# Fitting a helical minibinder to a mixed greasy and charged surface

This site poses a problem of matching: exposed methionine, valine and phenylalanine side chains lie among acids, bases and open backbone. A binder has to cover the greasy patches without stranding the polar groups beside them. The target is the bifunctional UDP-N-acetylglucosamine pyrophosphorylase / glucosamine-1-phosphate N-acetyltransferase from Halorubraceae, possibly just one domain of it, and the binder has 81 residues.

Target sequence: MVGPDAKVGHAVEVKNSVLMEGATIGHLSYVGDSVLGRDVNFGAGTVVANLRHDDGTVQLRVKGESTDTGRRKFGVVGGDGAKTGIDTTLNASVKLDSDARTGPGETVTRDIHTEY

Starting binder: PRLSAEDINEILKDAVDGSNEEKLKIIEDIEERLAKQYRISKDDLDLLFRIMMAGMTSDPKIRKTAEEALNILFKYFEKLQ

In silico complex, binder last:
């Protein structure tokens, strides 16, 4: 589901995701099972890892406690205005706070909170 | 009465302070109720699950994004009827 003025670059795969108004996904990116807020900008080559390497179900961790979701597919949420640098990899379940930023070539394994 | 996106968003907001186990039970109940209203594919259930978990996170800006995404998904479900 792709909202008004959302832009999907060349050689991009968007699978089973919500892209809101003004969201832009750079060339050669993959986004699956995800929600991208308004004016989110994924740099070229951004990859959402919406499946685990071990084919296991997604685990939720809160203060050392792990709870099994029973789901194998689980993408990311990008808050409004979040931006990734080129070649960013986002692990399953990552939440990017509104206006969060990644640098180029980052592998993001934990949520990124907005610090400014 | 039919469960609306607005009903779900209110349920999710009330569950923000719950344990992960409570949140997963809430999602299971909602999915069971929605299965009586719509024919929902496995892929759509995975997306719905991601949206609902985001709707119960502690960050209100992320919850707002999730709330809007749920509204969009429901418009999609209505069109498939």
């Amino acid at each position: 589901m792709v909202g008004p003025d959302a832009k999907v670059g060349h050689a991009v795969e968007v699978k089973n995701s919500v892209l809101m108004e003004g969201a832009t996904i750079g060339h050669l990116s993959y986004v699956g099972d995800s929600v991208l807020g308004r004016d989110v900008n994924f740099g070229a080559g951004t990859v959402v890892a919406n499946l685990r390497h071990d084919d296991g179900t997604v685990q939720l961790r809160v203060k050392g406690e792990s709870t099994d979701t029973g789901r194998r597919k689980f993408g990311v949420v990008g808050g409004d205005g979040a931006k990734t640098g080129i070649d960013t990899t986002l692990n399953a379940s990552v939440k990017l706070d509104s206006d969060a930023r990644t640098g180029p070539g980052e592998t993001v394994t934990r949520d990124i909170h907005t610090e400014y | 009465p039919r469960l609306s996106a607005e009903d779900i968003n209110e349920i999710l907001k009330d569950a923000v302070d719950g344990s992960n186990e409570e949140k997963l039970k809430i999602i299971e109940d909602i999915e069971e109720r929605l299965a009586k209203q719509y024919r929902i594919s496995k892929d759509d259930l995975d997306l719905l699950f991601r949206i609902m978990m985001a709707g119960m996170t502690s960050d209100p800006k992320i919850r707002k994004t999730a709330e809007e995404a749920l509204n969009i998904l429901f418009k999609y479900f209505e069109k498939l009827q």

Every structure here, and every verdict on whether binding rises, falls or holds, comes from calculation rather than measurement. Each step mutates the incumbent, the best binder so far, and is compared with it.

## The contact faces of helices 3 and 4

Step 1 is D46S. In binder helix 3, Asp46 packs against target Lys73 but lies near the like charge of target Asp33. Predicted binding is reduced. Serine only grazes target Asn16, Asp33 and Lys73, so the lost packing probably outweighs any relief from repulsion.

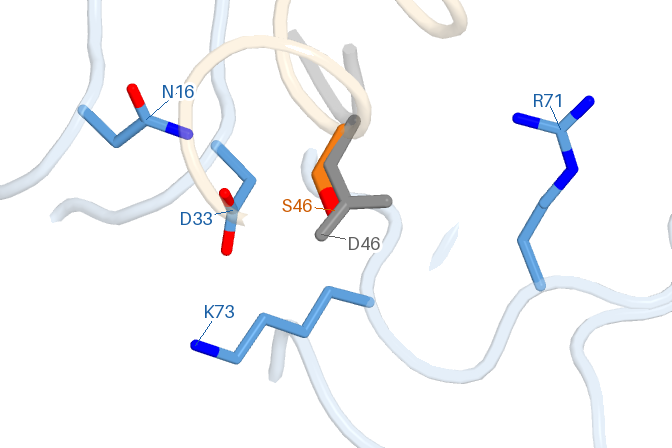
D46S beside target Asn16, Asp33, Arg71 and Lys73, with the old side chain gray, the new one orange and target residues blue. Only one of the repeated predictions is pictured each time, with dashes for its possible hydrogen bonds; only those that persist from model to model count as bonds in the text.

Step 2, I62A, shortens a helix 4 side chain that rests on target Val77. The variant scores far below the incumbent and has no reliable placement. Alanine is presumably too small to cover the valine.

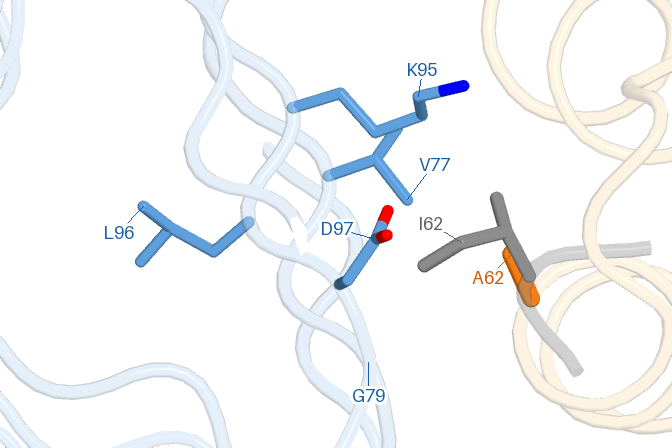
I62A near target Val77, Lys95 and Asp97.

Step 3 is F49Y, in helix 3, where the phenylalanine lies against target Thr69, Arg71 and Phe74. The calculation strongly disfavors it and finds no convincing complex. The added hydroxyl may lack room or a partner.

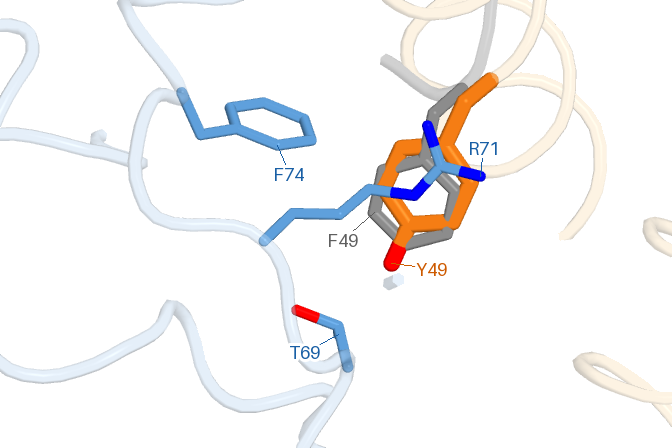
F49Y with target Thr69, Arg71 and Phe74.

Step 4 pairs F49Y with R50S. Binder Arg50 packs on target Phe74 and Val77 and hydrogen-bonds to the backbone of target Gly75 and Ser93. Predicted binding is greatly reduced, and the docking is uncertain. Since F49Y does that alone, serine's own effect is hidden.

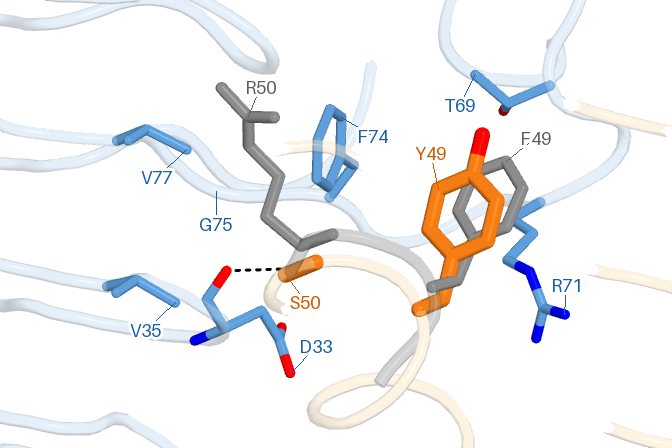
R50S and F49Y near target Arg71, Phe74, Gly75 and Val77.

Step 5, F49H, offers the same Thr69, Arg71 and Phe74 patch of the target a smaller, more polar ring. This is expected to hurt badly. With no trustworthy structure, lost hydrophobic contact is only a guess at the cause.

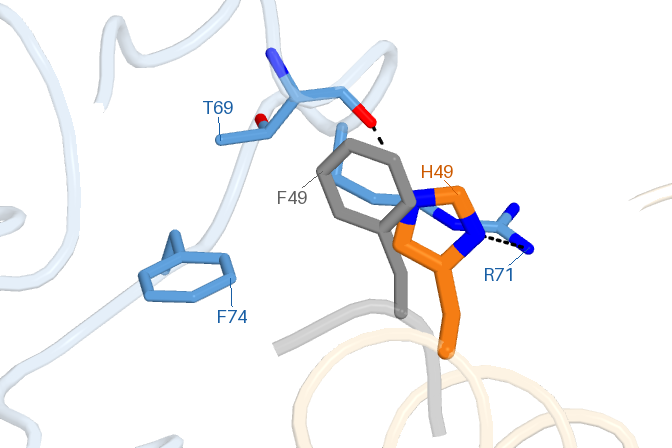
F49H with target Thr69, Arg71 and Phe74.

Step 6 combines R50W, T57G and T65S. Besides Arg50, this replaces the binder's loop residue Thr57, which touches target Lys95, and its helix 4 Thr65, which packs on target Met20 and hydrogen-bonds to target Asp80. The variant scores far lower and finds no settled position. Tryptophan cannot reproduce arginine's hydrogen bonding, but any of the three could be responsible.

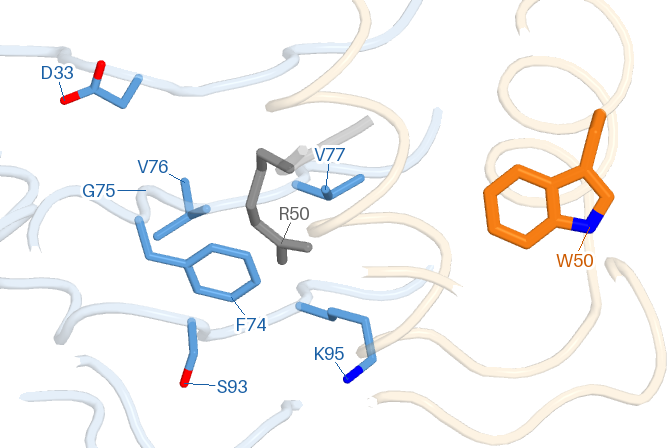
R50W, laid onto the earlier design's pose, near target Phe74, Gly75, Val77 and Ser93.

Step 7 is E68M. In helix 4, Glu68 packs on target Met20 and forms a salt bridge with target Arg38. The mutation is predicted to weaken binding sharply, leaving no dependable model. Methionine offers packing but no charge, which suggests that the salt bridge matters.

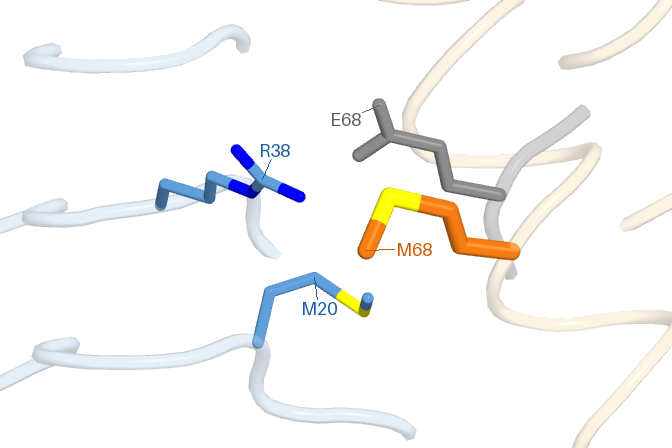
E68M beside target Met20 and Arg38.

## Around target Met20 and Phe74

Step 8 makes T65V and L73F in helix 4, where Thr65 meets target Met20 and Asp80, and Leu73 touches target Met1. Predicted binding is improved, and this becomes the incumbent. Binder Val65 gives up the hydrogen bond and packs on target Met20 and Gly37, while binder Phe73 stays on Met1. Elsewhere, binder Glu21 loses its like-charge approach to target Glu65. Greasier side chains plausibly suit both methionines, though the credit cannot be divided.

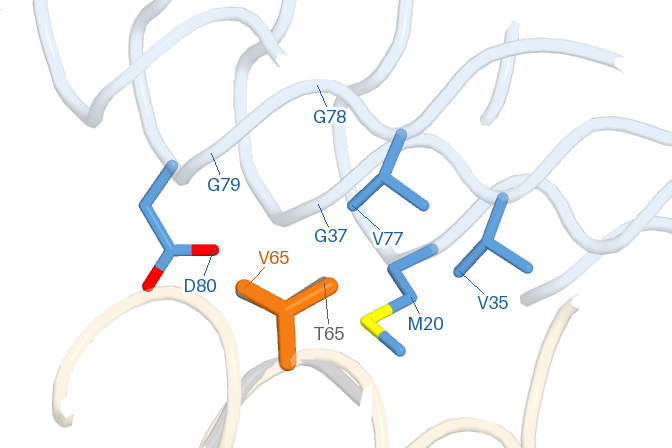
T65V among target Met20, Val35, Gly37 and Asp80.

Step 9 tries F49H on the new incumbent, whose Phe49 still contacts target Thr69, Arg71 and Phe74. Predicted binding is essentially unchanged, so phenylalanine stays. Histidine leaves Phe74 but packs on Arg71 and hydrogen-bonds to the Thr69 backbone. The binder's Asp17 and Asn20 gain hydrogen bonds, while its Leu24, Asp46 and Arg50 lose contacts. These trades may cancel, but they do not explain the contrast with step 5. A mutation's predicted effect can depend on its background.

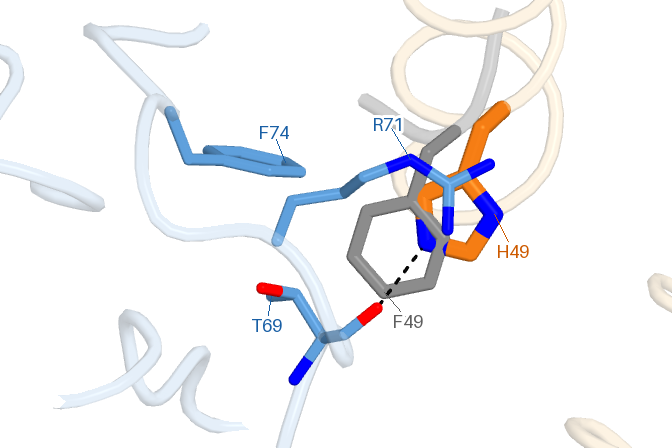
F49H in the updated binder, with target Thr69, Arg71 and Phe74.

Step 10 brings D46N, M53V and K61R. In helix 3, Asp46 touches target Lys73 and Met53 covers target Leu60 and Phe74; in helix 4, Lys61 just brushes target Ser98. The calculation favors the set, and all three carry forward. Binder Asn46 keeps the Lys73 packing that serine lost, Val53 holds Phe74, and Arg61 settles against Ser98. Binder Asn20 also gains a hydrogen bond to the target's Leu60 backbone. Shedding charge while keeping shape may help at position 46, but no mutation is tested alone.

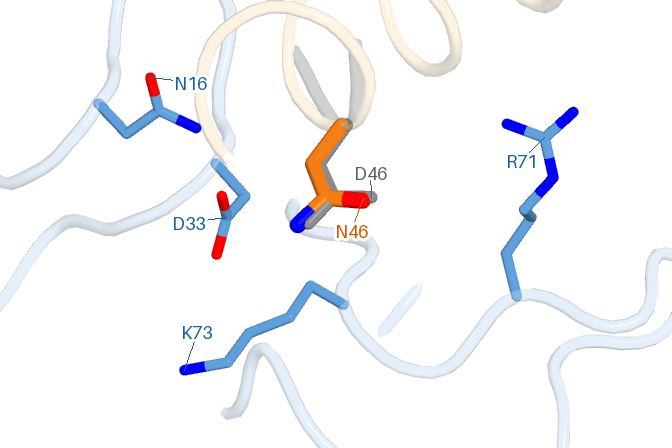
D46N beside target Asn16, Asp33, Arg71 and Lys73.

Step 11 is F49D with R50I, replacing the ring on target Thr69, Arg71 and Phe74 and the arginine lying along target Phe74 to Val77. Predicted binding drops steeply, with no credible arrangement of the chains. Losing both the ring and arginine's hydrogen bond to the Gly75 backbone is a likely cause.

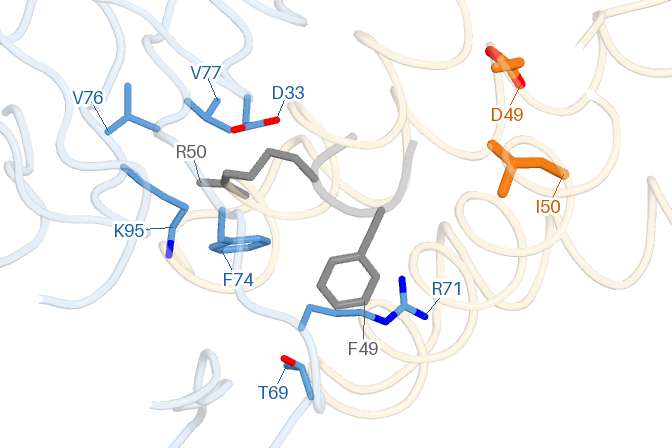
R50I and F49D, laid onto the earlier design's pose, near target Arg71, Phe74 and Val77.

## Helix 2 and the start of helix 4

Step 12 combines E21N, I27V and D59R. In helix 2, Glu21 has no steady partner and Ile27 skims target Arg71; the loop residue Asp59 sits near target Asp97. The set is strongly disfavored, and its placement is unresolved. Reversing a like charge looks sensible on paper, and the contacts do not explain the result.

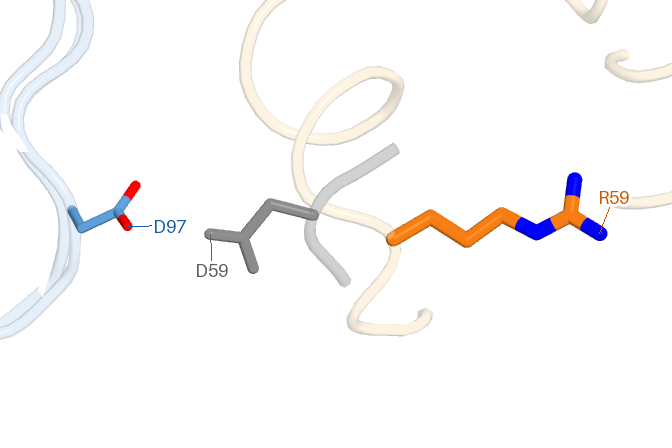
D59R, laid onto the earlier design's pose, beside target Asp97.

Step 13, I62L, swaps the isoleucine on target Val77 for its isomer. It scores below the incumbent. Leucine packs on target Lys95 instead of Val77. Taken with I62A, this suggests that covering the valine takes isoleucine's shape as well as its size.

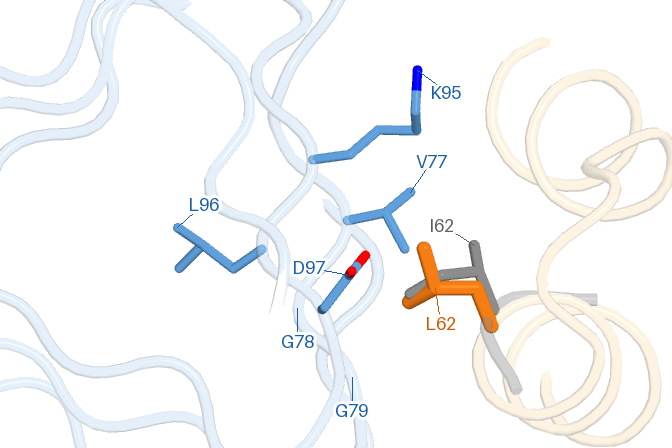
I62L near target Val77, Lys95 and Asp97.

Step 14 is K64R, at a helix 4 lysine with no lasting target contact. It is predicted to strengthen binding and joins the incumbent. Arginine forms a salt bridge with target Asp80, despite approaching target Arg38, and binder Arg61 gains a hydrogen bond to the target's Thr114 backbone. The broad guanidinium group probably reaches Asp80 more readily than lysine does.

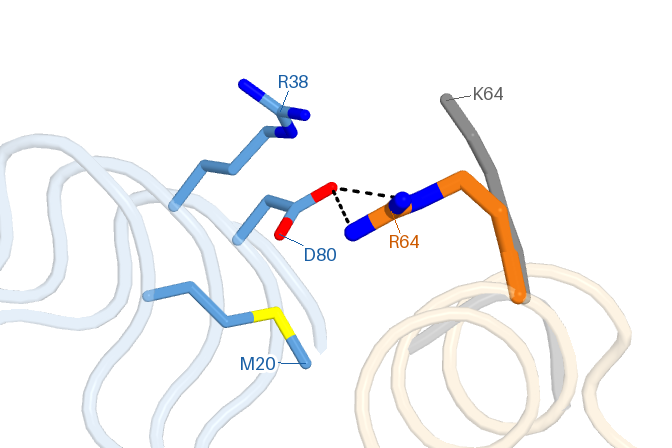
K64R with target Met20, Arg38 and Asp80.

Step 15 makes E31Y, T57V and V65K. Glu31 in helix 2 pairs with target Arg71, Thr57 now scarcely reaches target Lys95, and Val65 lies on target Met20 and Gly37. Predicted binding is much reduced, and no clear complex emerges. The lost salt bridge, a charge on a greasy patch, or both could account for it.

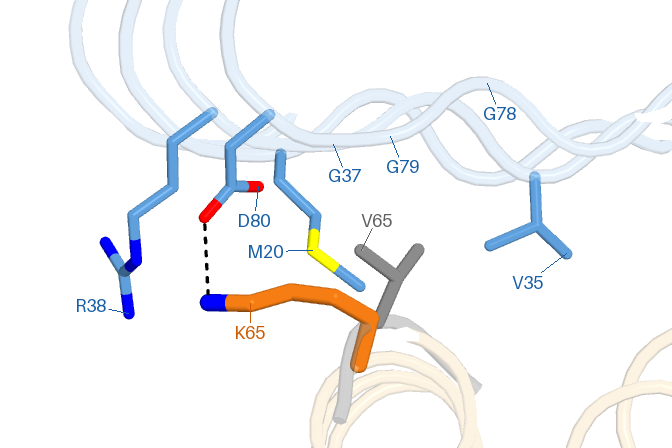
V65K among target Met20, Gly37, Arg38 and Asp80.

Step 16 joins F49W, R61L and V65E. Binder Phe49 and Val65 sit on the target's Phe74 and Met20 patches, respectively. Binder Arg61 now forms a salt bridge with target Asp97, hydrogen-bonds to target Thr114, and packs on target Ser98 and Tyr116. The variant scores far below the incumbent and cannot be docked with confidence. Extra bulk, lost polar bonds and an acid near target Asp80 are all suspects.

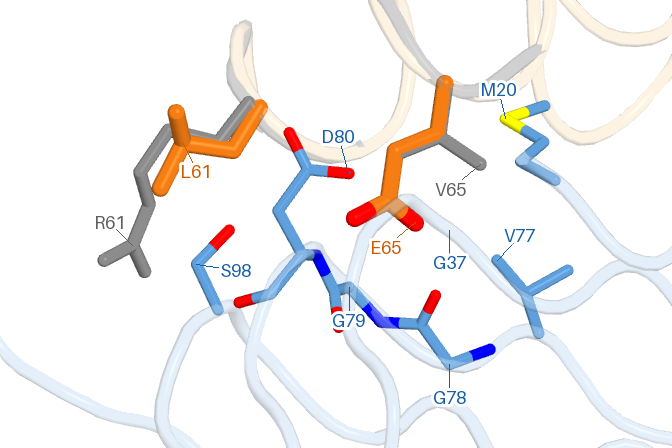
V65E and R61L, laid onto the earlier design's pose, near target Met20, Asp80 and Ser98.

Step 17 is E31D with R61I, shortening the partner of target Arg71 and replacing the arginine that engages target Asp97 and Thr114. The pair is expected to hurt greatly. Binder Asp31 keeps its salt bridge, whereas Ile61 makes only glancing contact with target Ser98, and binder Pro60 comes off target Tyr116. That points to position 61, without isolating it.

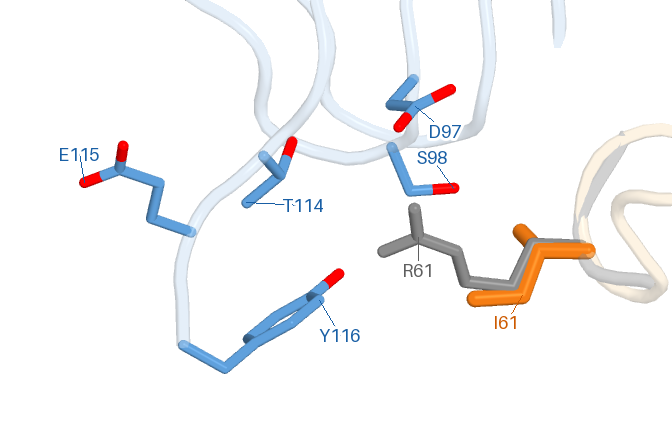
R61I near target Asp97, Ser98, Thr114 and Tyr116.

## What this target wants

The best design is the incumbent from step 14, carrying D46N, M53V, K61R, K64R, T65V and L73F. It scores far above the starting binder, and its interface is modelled with confidence.

Final binder: PRLSAEDINEILKDAVDGSNEEKLKIIEDIEERLAKQYRISKDDLNLLFRIMVAGMTSDPRIRRVAEEALNIFFKYFEKLQ

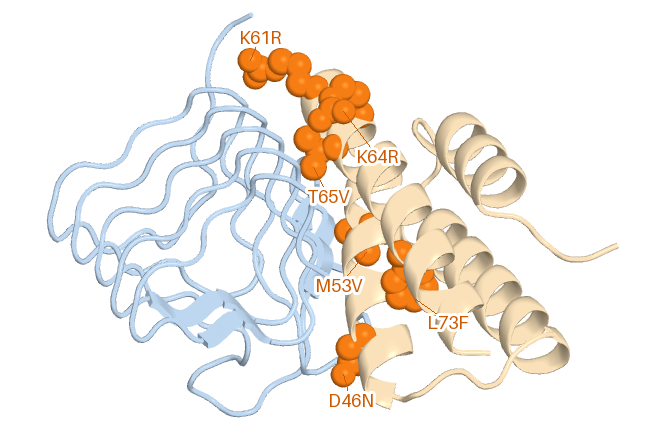
The whole final complex, with the target pale blue, the binder pale orange and side chains that differ from the start as orange spheres.

The predictions favor well-fitted hydrophobic side chains on helices 3 and 4. Binder Ile62 covers target Val77, and binder Phe49 lies on target Phe74, with histidine a match in only one background. Binder Val53 on Phe74, Val65 on target Met20 and Phe73 on target Met1 also fit, though each arrives with other mutations.

Around that core, the calculation favors long charged side chains with partners: binder Glu68 for target Arg38, Arg64 for target Asp80 and, less directly shown, Arg61 for target Asp97 and Thr114. Binder Arg50 bonds to target backbone and an acid at position 31 meets target Arg71, though neither is tested alone. Position 46 seems to need enough length to reach target Lys73.

The predictions argue against shrinking or reshaping binder Ile62, putting tyrosine at position 49, or removing the charge at position 68. More tentatively, they disfavor a charge at position 65 and an aliphatic side chain in place of Arg61.